# Fitting a helical minibinder to CheW

How can a helix cover greasy side chains when charged groups and exposed backbone lie right beside them? This site on the chemotaxis protein CheW, from Spirochaetota, poses that problem: burying hydrocarbon is favorable, but taking water away from a polar group is costly unless it finds a new partner. All structures and binding outcomes here are computed, not measured.

Target sequence: MEITKRKALTGARYLSFVLDQEEYCIEILKIKEIMAMAAVTPIPQTPDFLKGVLNLRGQIIPVIDLRLKFHMPELAYTDRTIIVIVELLLDGEKTLMGLVVDSIKEVVNIPEEKVTKMPYVNSKVKSEFIQGIAESGDGIKIVLDITEVLTEDEFVLLKDLHSAR

Starting binder, 77 residues: GEEEELELKQKEVHEAFMEIQVKFILSQEEKDKKKKKEMLKDVKKEMRKLLKKARKYMPKGELEHIEETGDEYFSAQ

Predicted starting complex, target first:
Amino acid sequence: MEITKRKALTGARYLSFVLDQEEYCIEILKIKEIMAMAAVTPIPQTPDFLKGVLNLRGQIIPVIDLRLKFHMPELAYTDRTIIVIVELLLDGEKTLMGLVVDSIKEVVNIPEEKVTKMPYVNSKVKSEFIQGIAESGDGIKIVLDITEVLTEDEFVLLKDLHSAR
Amino acid sequence: GEEEELELKQKEVHEAFMEIQVKFILSQEEKDKKKKKEMLKDVKKEMRKLLKKARKYMPKGELEHIEETGDEYFSAQ
């Protein structure tokens, strides 16, 4: 009876999503909000993967197109396109960032023993962006390291633009 | 301690809230009208249960966000 509860406490829940026909995932606890793709205000003279900013209830959130960041073919946005708002610590500061993904697949609980950190994997995404490989009942999911999506220099540039108020 | 137990409950509310949001998104993508209705019914049921727990454990600002999201979902078809 209690075994299922105990295993859920030792595992983590992941949001599974799709990029370029491959399945990726991020820990749910790192996600603050999930929303449909919305209009984004472009910022001139920024990398193409930085689509711009959006206003989320008074907060200005940079929006990153993960396909473009990972040098995947560009895809026109659809009614399935999702922005995943994540929170990360950058130099000790909590920072919000929107990640554009092709579609959402599911939420899944993955026991810790099913996650292989520092895996040997040949994927479309550079190894610096991969935290590990997660195994689930329907296949293998690539765990993204969201702390590495923006370089520190790229993030500082975004903060300087917003701090002008 | 008591503070640690509160933090655990808040994490549980957060995880459930994210799961409900995912289920809602998937329901809006569902093409089968009968299946979509069933998915939405489940989302609304889970959101009502979540709100009871959220009112007990969540800070005012986070609770307001969850309540606003619930209002949106309860109105969906």
């Amino acid at each position: 009876m209690e075994i299922t509860k105990r295993k859920a406490l030792t595992g983590a829940r992941y949001l599974s999503f799709v990029l370029d026909q491959e399945e990726y995932c991020i820990e749910i606890l790192k996600i603050k909000e999930i929303m449909a793709m919305a209009a984004v205000t472009p910022i001139p003279q920024t990398p193409d993967f930085l689509k711009g900013v959006l206003n989320l209830r008074g907060q200005i959130i940079p929006v990153i197109d993960l396909r473009l960041k990972f040098h995947m073919p560009e895809l026109a946005y659809t009614d399935r396109t999702i922005i995943v708002i994540v929170e990360l610590l950058l130099d000790g500061e909590k920072t919000l960032m929107g990640l554009v993904v092709d579609s959402i697949k599911e939420v899944v609980n993955i026991p810790e023993e099913k996650v292989t950190k520092m895996p040997y994997v040949n994927s479309k995404v550079k190894s610096e962006f991969i935290q590990g490989i997660a195994e689930s009942g329907d296949g293998i999911k690539i765990v993204l390291d969201i702390t590495e999506v923006l370089t520190e220099d790229e993030f500082v540039l975004l903060k300087d633009l917003h701090s002008a108020r | 301690g008591e503070e640690e137990e509160l933090e655990l409950k808040q994490k549980e509310v957060h995880e459930a809230f994210m799961e409900i949001q995912v289920k809602f998104i998937l329901s809006q993508e569902e093409k089968d009208k009968k299946k979509k209705k069933e998915m939405l019914k489940d989302v609304k049921k889970e959101m009502r249960k979540l709100l009871k727990k959220a009112r007990k454990y969540m800070p005012k600002g986070e609770l307001e966000h969850i309540e606003e999201t619930g209002d949106e979902y309860f109105s969906a078809q």

Each trial makes its swaps in the parent sequence, the best binder so far.

## The first helix and the hydrophobic patch

What do H14Y and V22Y do in the binder's first helix? Predicted affinity falls sharply. Tyr14 still touches target Leu29 but loses histidine's hydrogen bond to the target's Ile31 backbone. Tyr22 keeps valine's contacts and bonds to the backbone of target Lys105, though its ring may be too bulky here.

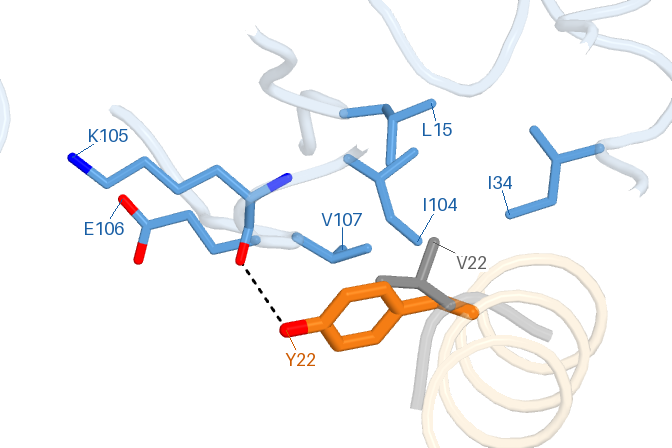
V22Y is shown with the old side chain gray, the new one orange, and target residues including Ile104, Lys105 and Val107 blue. Each close-up shows one of several predicted models, with close polar atoms joined by dashes; some don't hold up in repeat predictions, and the text doesn't count them.

How do V22L, I25F and K31E fare? The design is less likely to bind, by the model. Leu22 newly reaches target Leu15, Phe25 adds target Met35, Ala36 and Ile104, and loop position 31 has no steady partner. Binder Glu15, however, leaves target Arg13 and Ile28, so the larger side chains may shift the helix.

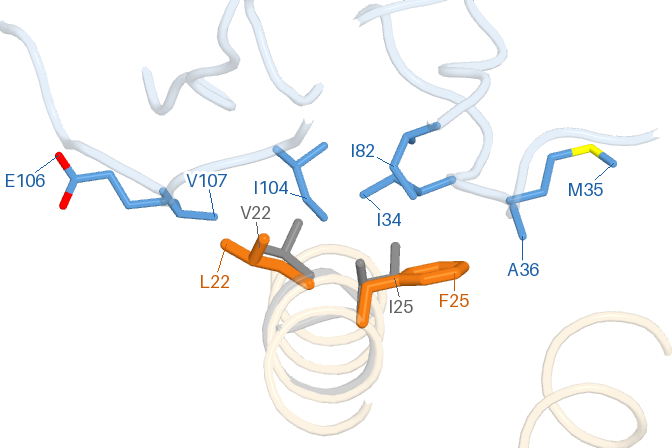
V22L and I25F appear with target Ile34, Met35, Ile82 and Ile104.

What follows from M18F and L26D? Predicted affinity falls steeply. Phe18 trades target Lys32 and Glu33 for Leu15, Ile34 and Val107, while Asp26 loses leucine's light touch on target Ile104 and Lys105. Either a crowded ring or a charge near hydrophobic surface could be responsible.

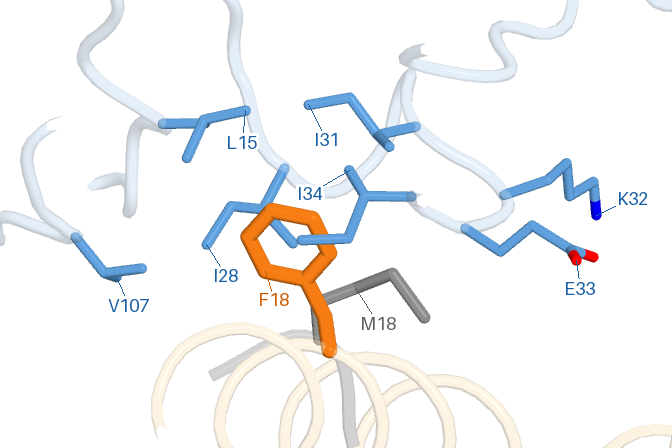
M18F is drawn among target Leu15, Ile28, Ile31 and Ile34.

What about L8R with E29Q? Predicted affinity rises, and both swaps enter the parent sequence. Position 8 has no steady target contact before or after, and Gln29 rests against target Arg80 as glutamate does. Binder Ile25 gains target Ile104, but the contacts offer no clear explanation.

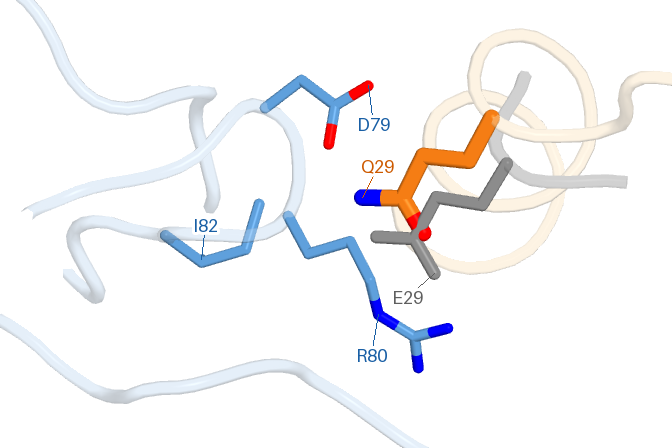
E29Q appears with target Asp79, Arg80 and Ile82.

## The polar borders of the patch

How does the binder respond to M18R, Q21H and H65Q? By the model, it is far less likely to bind. Arg18 exchanges methionine's packing against target Ile28, Ile31, Lys32 and Ile34 for a backbone hydrogen bond, probably a poor use of a greasy surface. His21 keeps the bond to the target's Ile34 backbone, but Gln65, on the third helix, loses target Glu33 and Arg57.

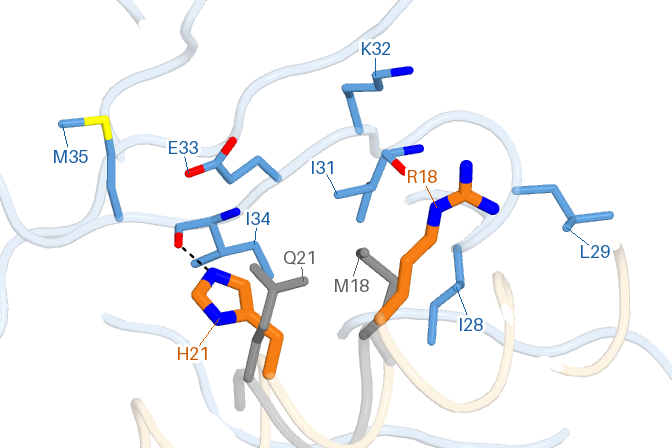
M18R and Q21H appear with target Ile28, Ile31, Glu33 and Ile34.

Where do K11Q, E15Y and K31E lead? Predicted affinity falls. Gln11 stays against target Leu29, and Glu31 only grazes target Arg80. Tyr15 still meets target Arg13 and Ile28 but cannot form glutamate's salt bridge with that arginine, a plausible cost.

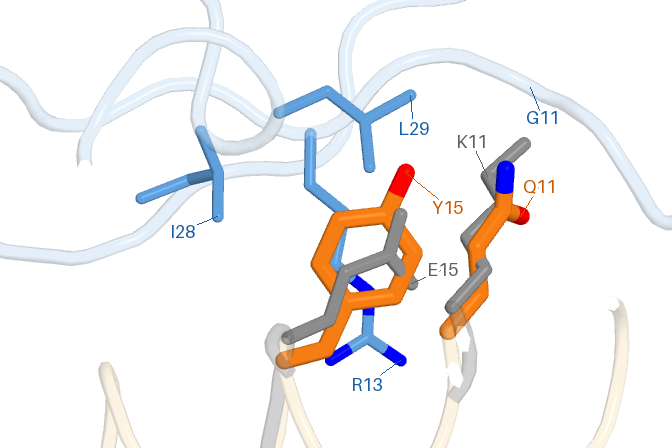
E15Y and K11Q are drawn with target Arg13, Ile28 and Leu29.

What comes of E19L, V22I and E62D? Binding becomes less likely in the model. Leu19 gives up a salt bridge to target Arg13, and the shorter Asp62 loses one to target Lys32. Ile22 shifts from target Ile104 toward Leu15 and Ile34. These effects cannot be separated here.

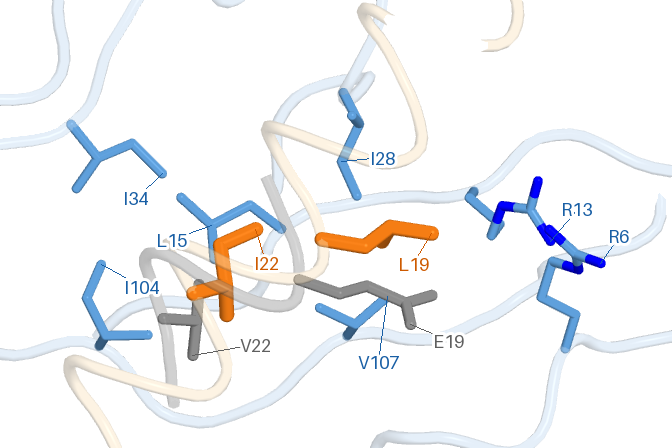
V22I and E19L appear with target Arg13, Leu15, Ile34 and Val107.

What happens with H14Y, E15Q and E19R? There is a large fall in predicted affinity. Tyr14 bonds to target Lys32 instead of the Ile28 and Ile31 backbone. The binder's salt bridges to target Arg13 vanish, and Arg19 brings a positive charge close to it, probably adding repulsion.

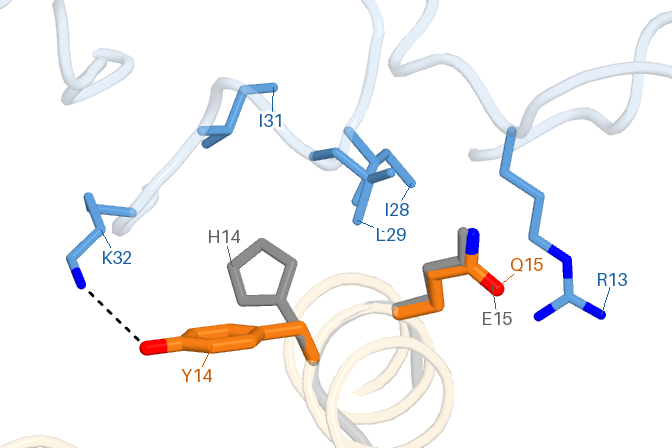
H14Y and E15Q appear with target Arg13, Ile28, Ile31 and Lys32.

## The target strand shared by the first and third helices

How do M18I and H65Y compare with the parent sequence? Predicted affinity holds about steady, and neither is kept. Ile18 covers target Ile28, Ile31 and Ile34 much as methionine does. Tyr65 preserves histidine's hydrogen bond to target Glu33 and its contact with Arg57.

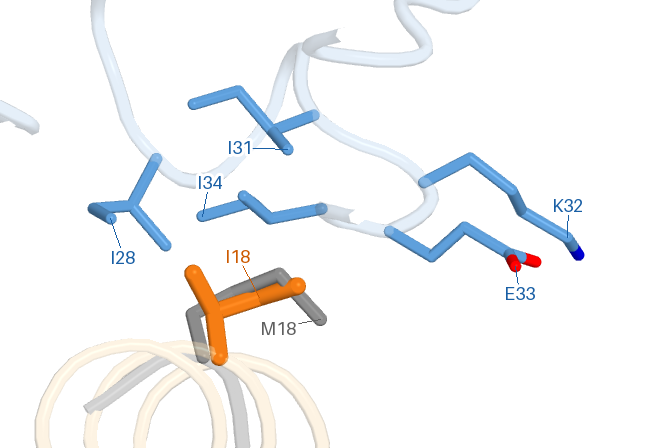
M18I is drawn with target Ile28, Ile31 and Ile34.

And H14E with H65R? Predicted affinity falls. Glu14 lacks histidine's hydrogen bond donor and loses the bonds to the target backbone. Arg65 bonds to the backbone of target Lys32, but its charge sits near that lysine and target Arg57, which probably repel it.

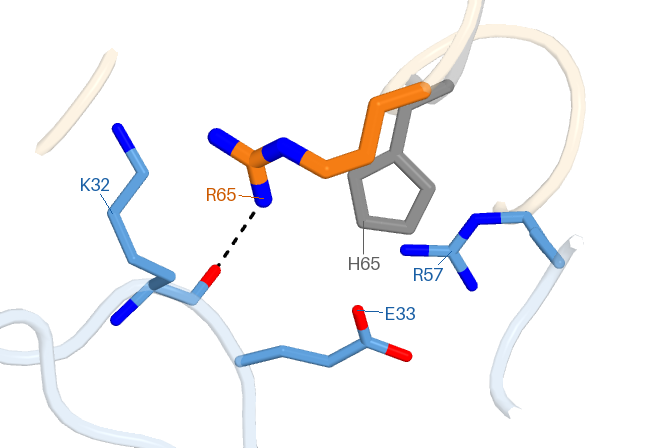
H65R appears with target Lys32, Glu33 and Arg57.

What do L26F, H65Y and T69I bring? The design is more likely to bind, by the model, and becomes the parent sequence. Phe26 settles against target Ile104, which leucine only brushes. Tyr65 lies along target Lys32 and Glu33, and Ile69 reaches that glutamate where threonine has no steady contact. Binder Glu68 also gains a salt bridge to target Arg57. Broader coverage may explain the gain, though no swap is isolated.

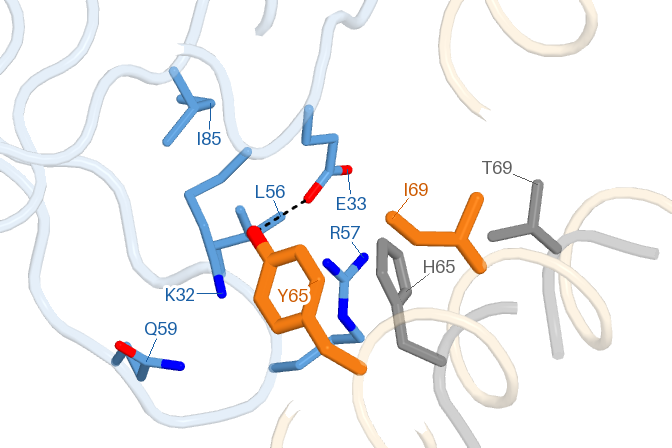
H65Y and T69I are shown with target Lys32, Glu33 and Arg57.

What is the effect of E12L, M18I and M58Q? Predicted affinity is essentially unchanged, so the parent sequence stays. Ile18 meets the same target isoleucines as methionine, Leu12 only skims target Thr4, and loop position 58 remains without a steady partner.

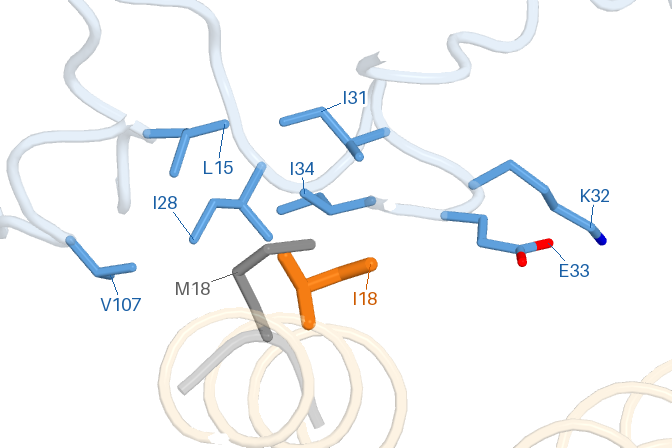
M18I appears among target Leu15, Ile28, Ile31 and Ile34.

What if M18I comes with F74M? The design is about as likely to bind, by the model, and is set aside. Position 74 makes no lasting target contact either way, and Ile18 again stands in for methionine, suggesting that either medium-sized hydrophobic residue fits.

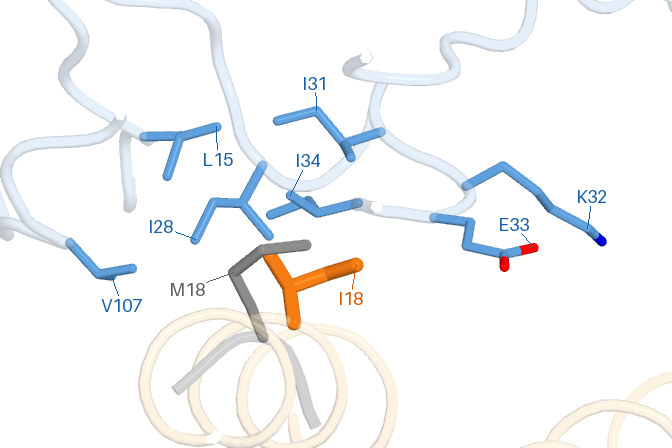
M18I is shown with target Ile28, Ile31, Ile34 and Val107.

How do R8E, I20V and Y65F turn out? Predicted affinity stays level, and none is carried forward. Positions 8 and 20 lack steady target contacts. Phe65 loses tyrosine's hydrogen bond to target Glu33 but still lies against it and Lys32, so the ring may matter more than the hydroxyl.

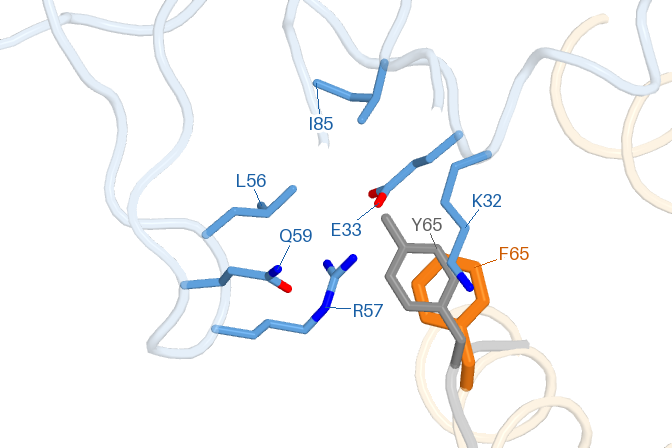
Y65F appears with target Lys32, Glu33 and Arg57.

## Around the target's Arg57, Ile34 and Arg13

What results from F17D, M18I and E68S? Predicted affinity rises, and all three join the parent sequence. Asp17, like phenylalanine, only grazes target Lys32, though its charge may suit that neighbor. Ile18 keeps target Ile28 and Ile31 but not Ile34. Ser68 replaces a salt bridge to target Arg57 with hydrogen bonding that involves its own backbone, and binder Tyr65 and Ile69 now touch that arginine. M18I's earlier neutral showings point toward the other swaps without singling out either.

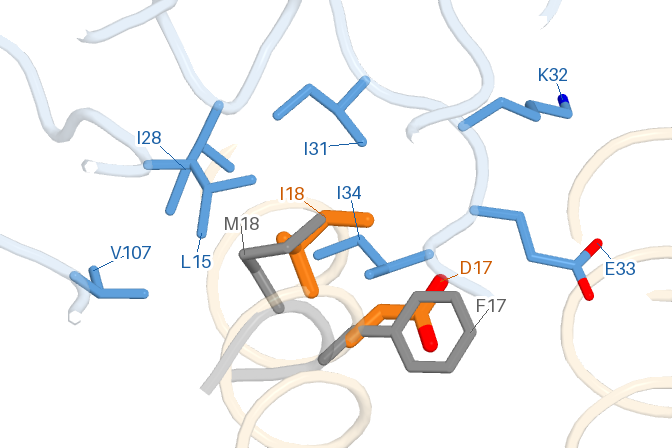
M18I and F17D appear with target Ile28, Ile31 and Lys32.

What do R8L and S68D change? Predicted affinity hardly moves, and the parent sequence stands. Leu8 finds target Arg6, while Asp68 touches target Arg57 without serine's hydrogen bonds. Either those bonds are dispensable or the new contact offsets their loss.

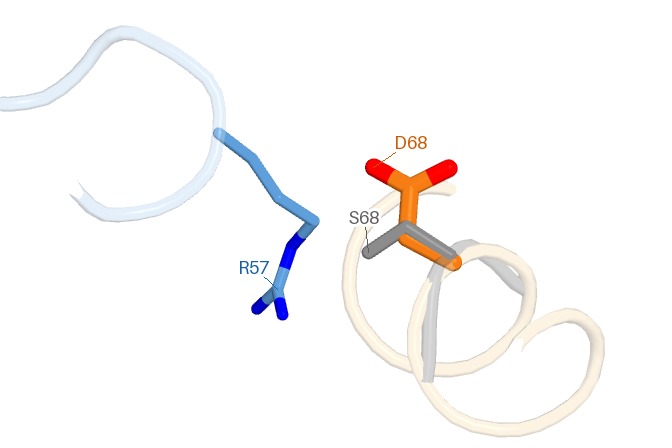
S68D is drawn with target Arg57.

How do Q21M and K31Y perform? The model makes binding far less likely. Met21 touches target Glu33 and Ile34 but cannot reproduce glutamine's hydrogen bond to the Ile34 backbone. Since position 31 only brushes target Asp79 before and after, that lost bond is the likelier cause.

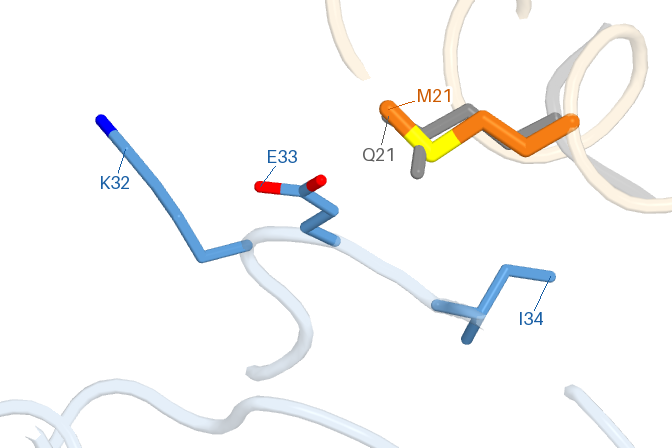
Q21M appears with target Lys32, Glu33 and Ile34.

What happens with E19A and E72L? Predicted affinity is about the same, and neither swap is kept. Ala19 loses the salt bridge to target Arg13, while Leu72 sheds both an attraction to target Arg57 and a likely repulsion from target Glu33. These bridges may contribute little, or the changes may cancel.

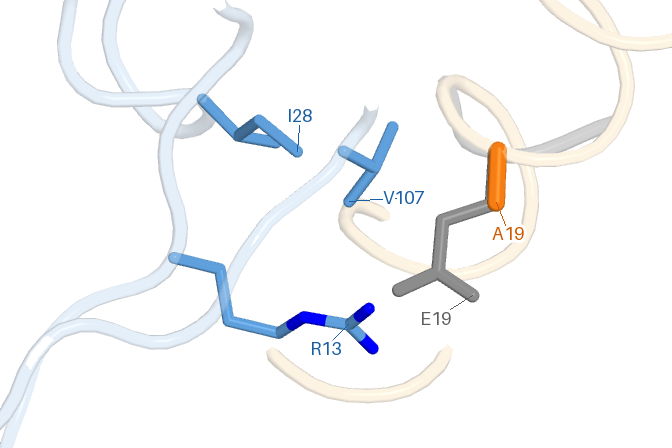
E19A is shown with target Arg13, Ile28 and Val107.

## The whole interface

The best design carries L8R, F17D, M18I, L26F, E29Q, H65Y, E68S and T69I. Its predicted affinity is far above that of the start, and its interface is modelled with confidence.

Final sequence: GEEEELERKQKEVHEADIEIQVKFIFSQQEKDKKKKKEMLKDVKKEMRKLLKKARKYMPKGELEYIESIGDEYFSAQ

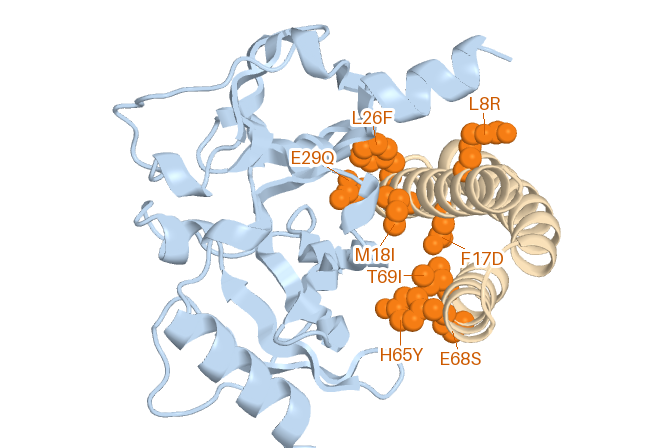
The final complex has the target in pale blue, the binder in pale orange, and side chains that differ from the start as orange spheres.

So what does CheW want from a binder? The predictions favor a hydrophobic stripe on the first helix: methionine or isoleucine at 18 against target Ile28 and Ile31, with a compact Val22, Ile25 and Phe26 around target Ile104. Beside it, they favor binder His14 and Gln21, which hydrogen bond to the target backbone. Every trial replacing either fares worse, although always alongside other swaps.

On the third helix, the predictions favor an aromatic ring at 65 and isoleucine at 69 across target Lys32, Glu33 and Arg57, with serine or aspartate at 68. Binder Glu15 and Glu62 seem worth keeping near target Arg13 and Lys32, whereas the salt bridge from position 19 looks optional. The computed outcomes argue against enlarging position 22, placing phenylalanine or arginine at 18, and setting a positive charge at 19 or 65 beside the target's own.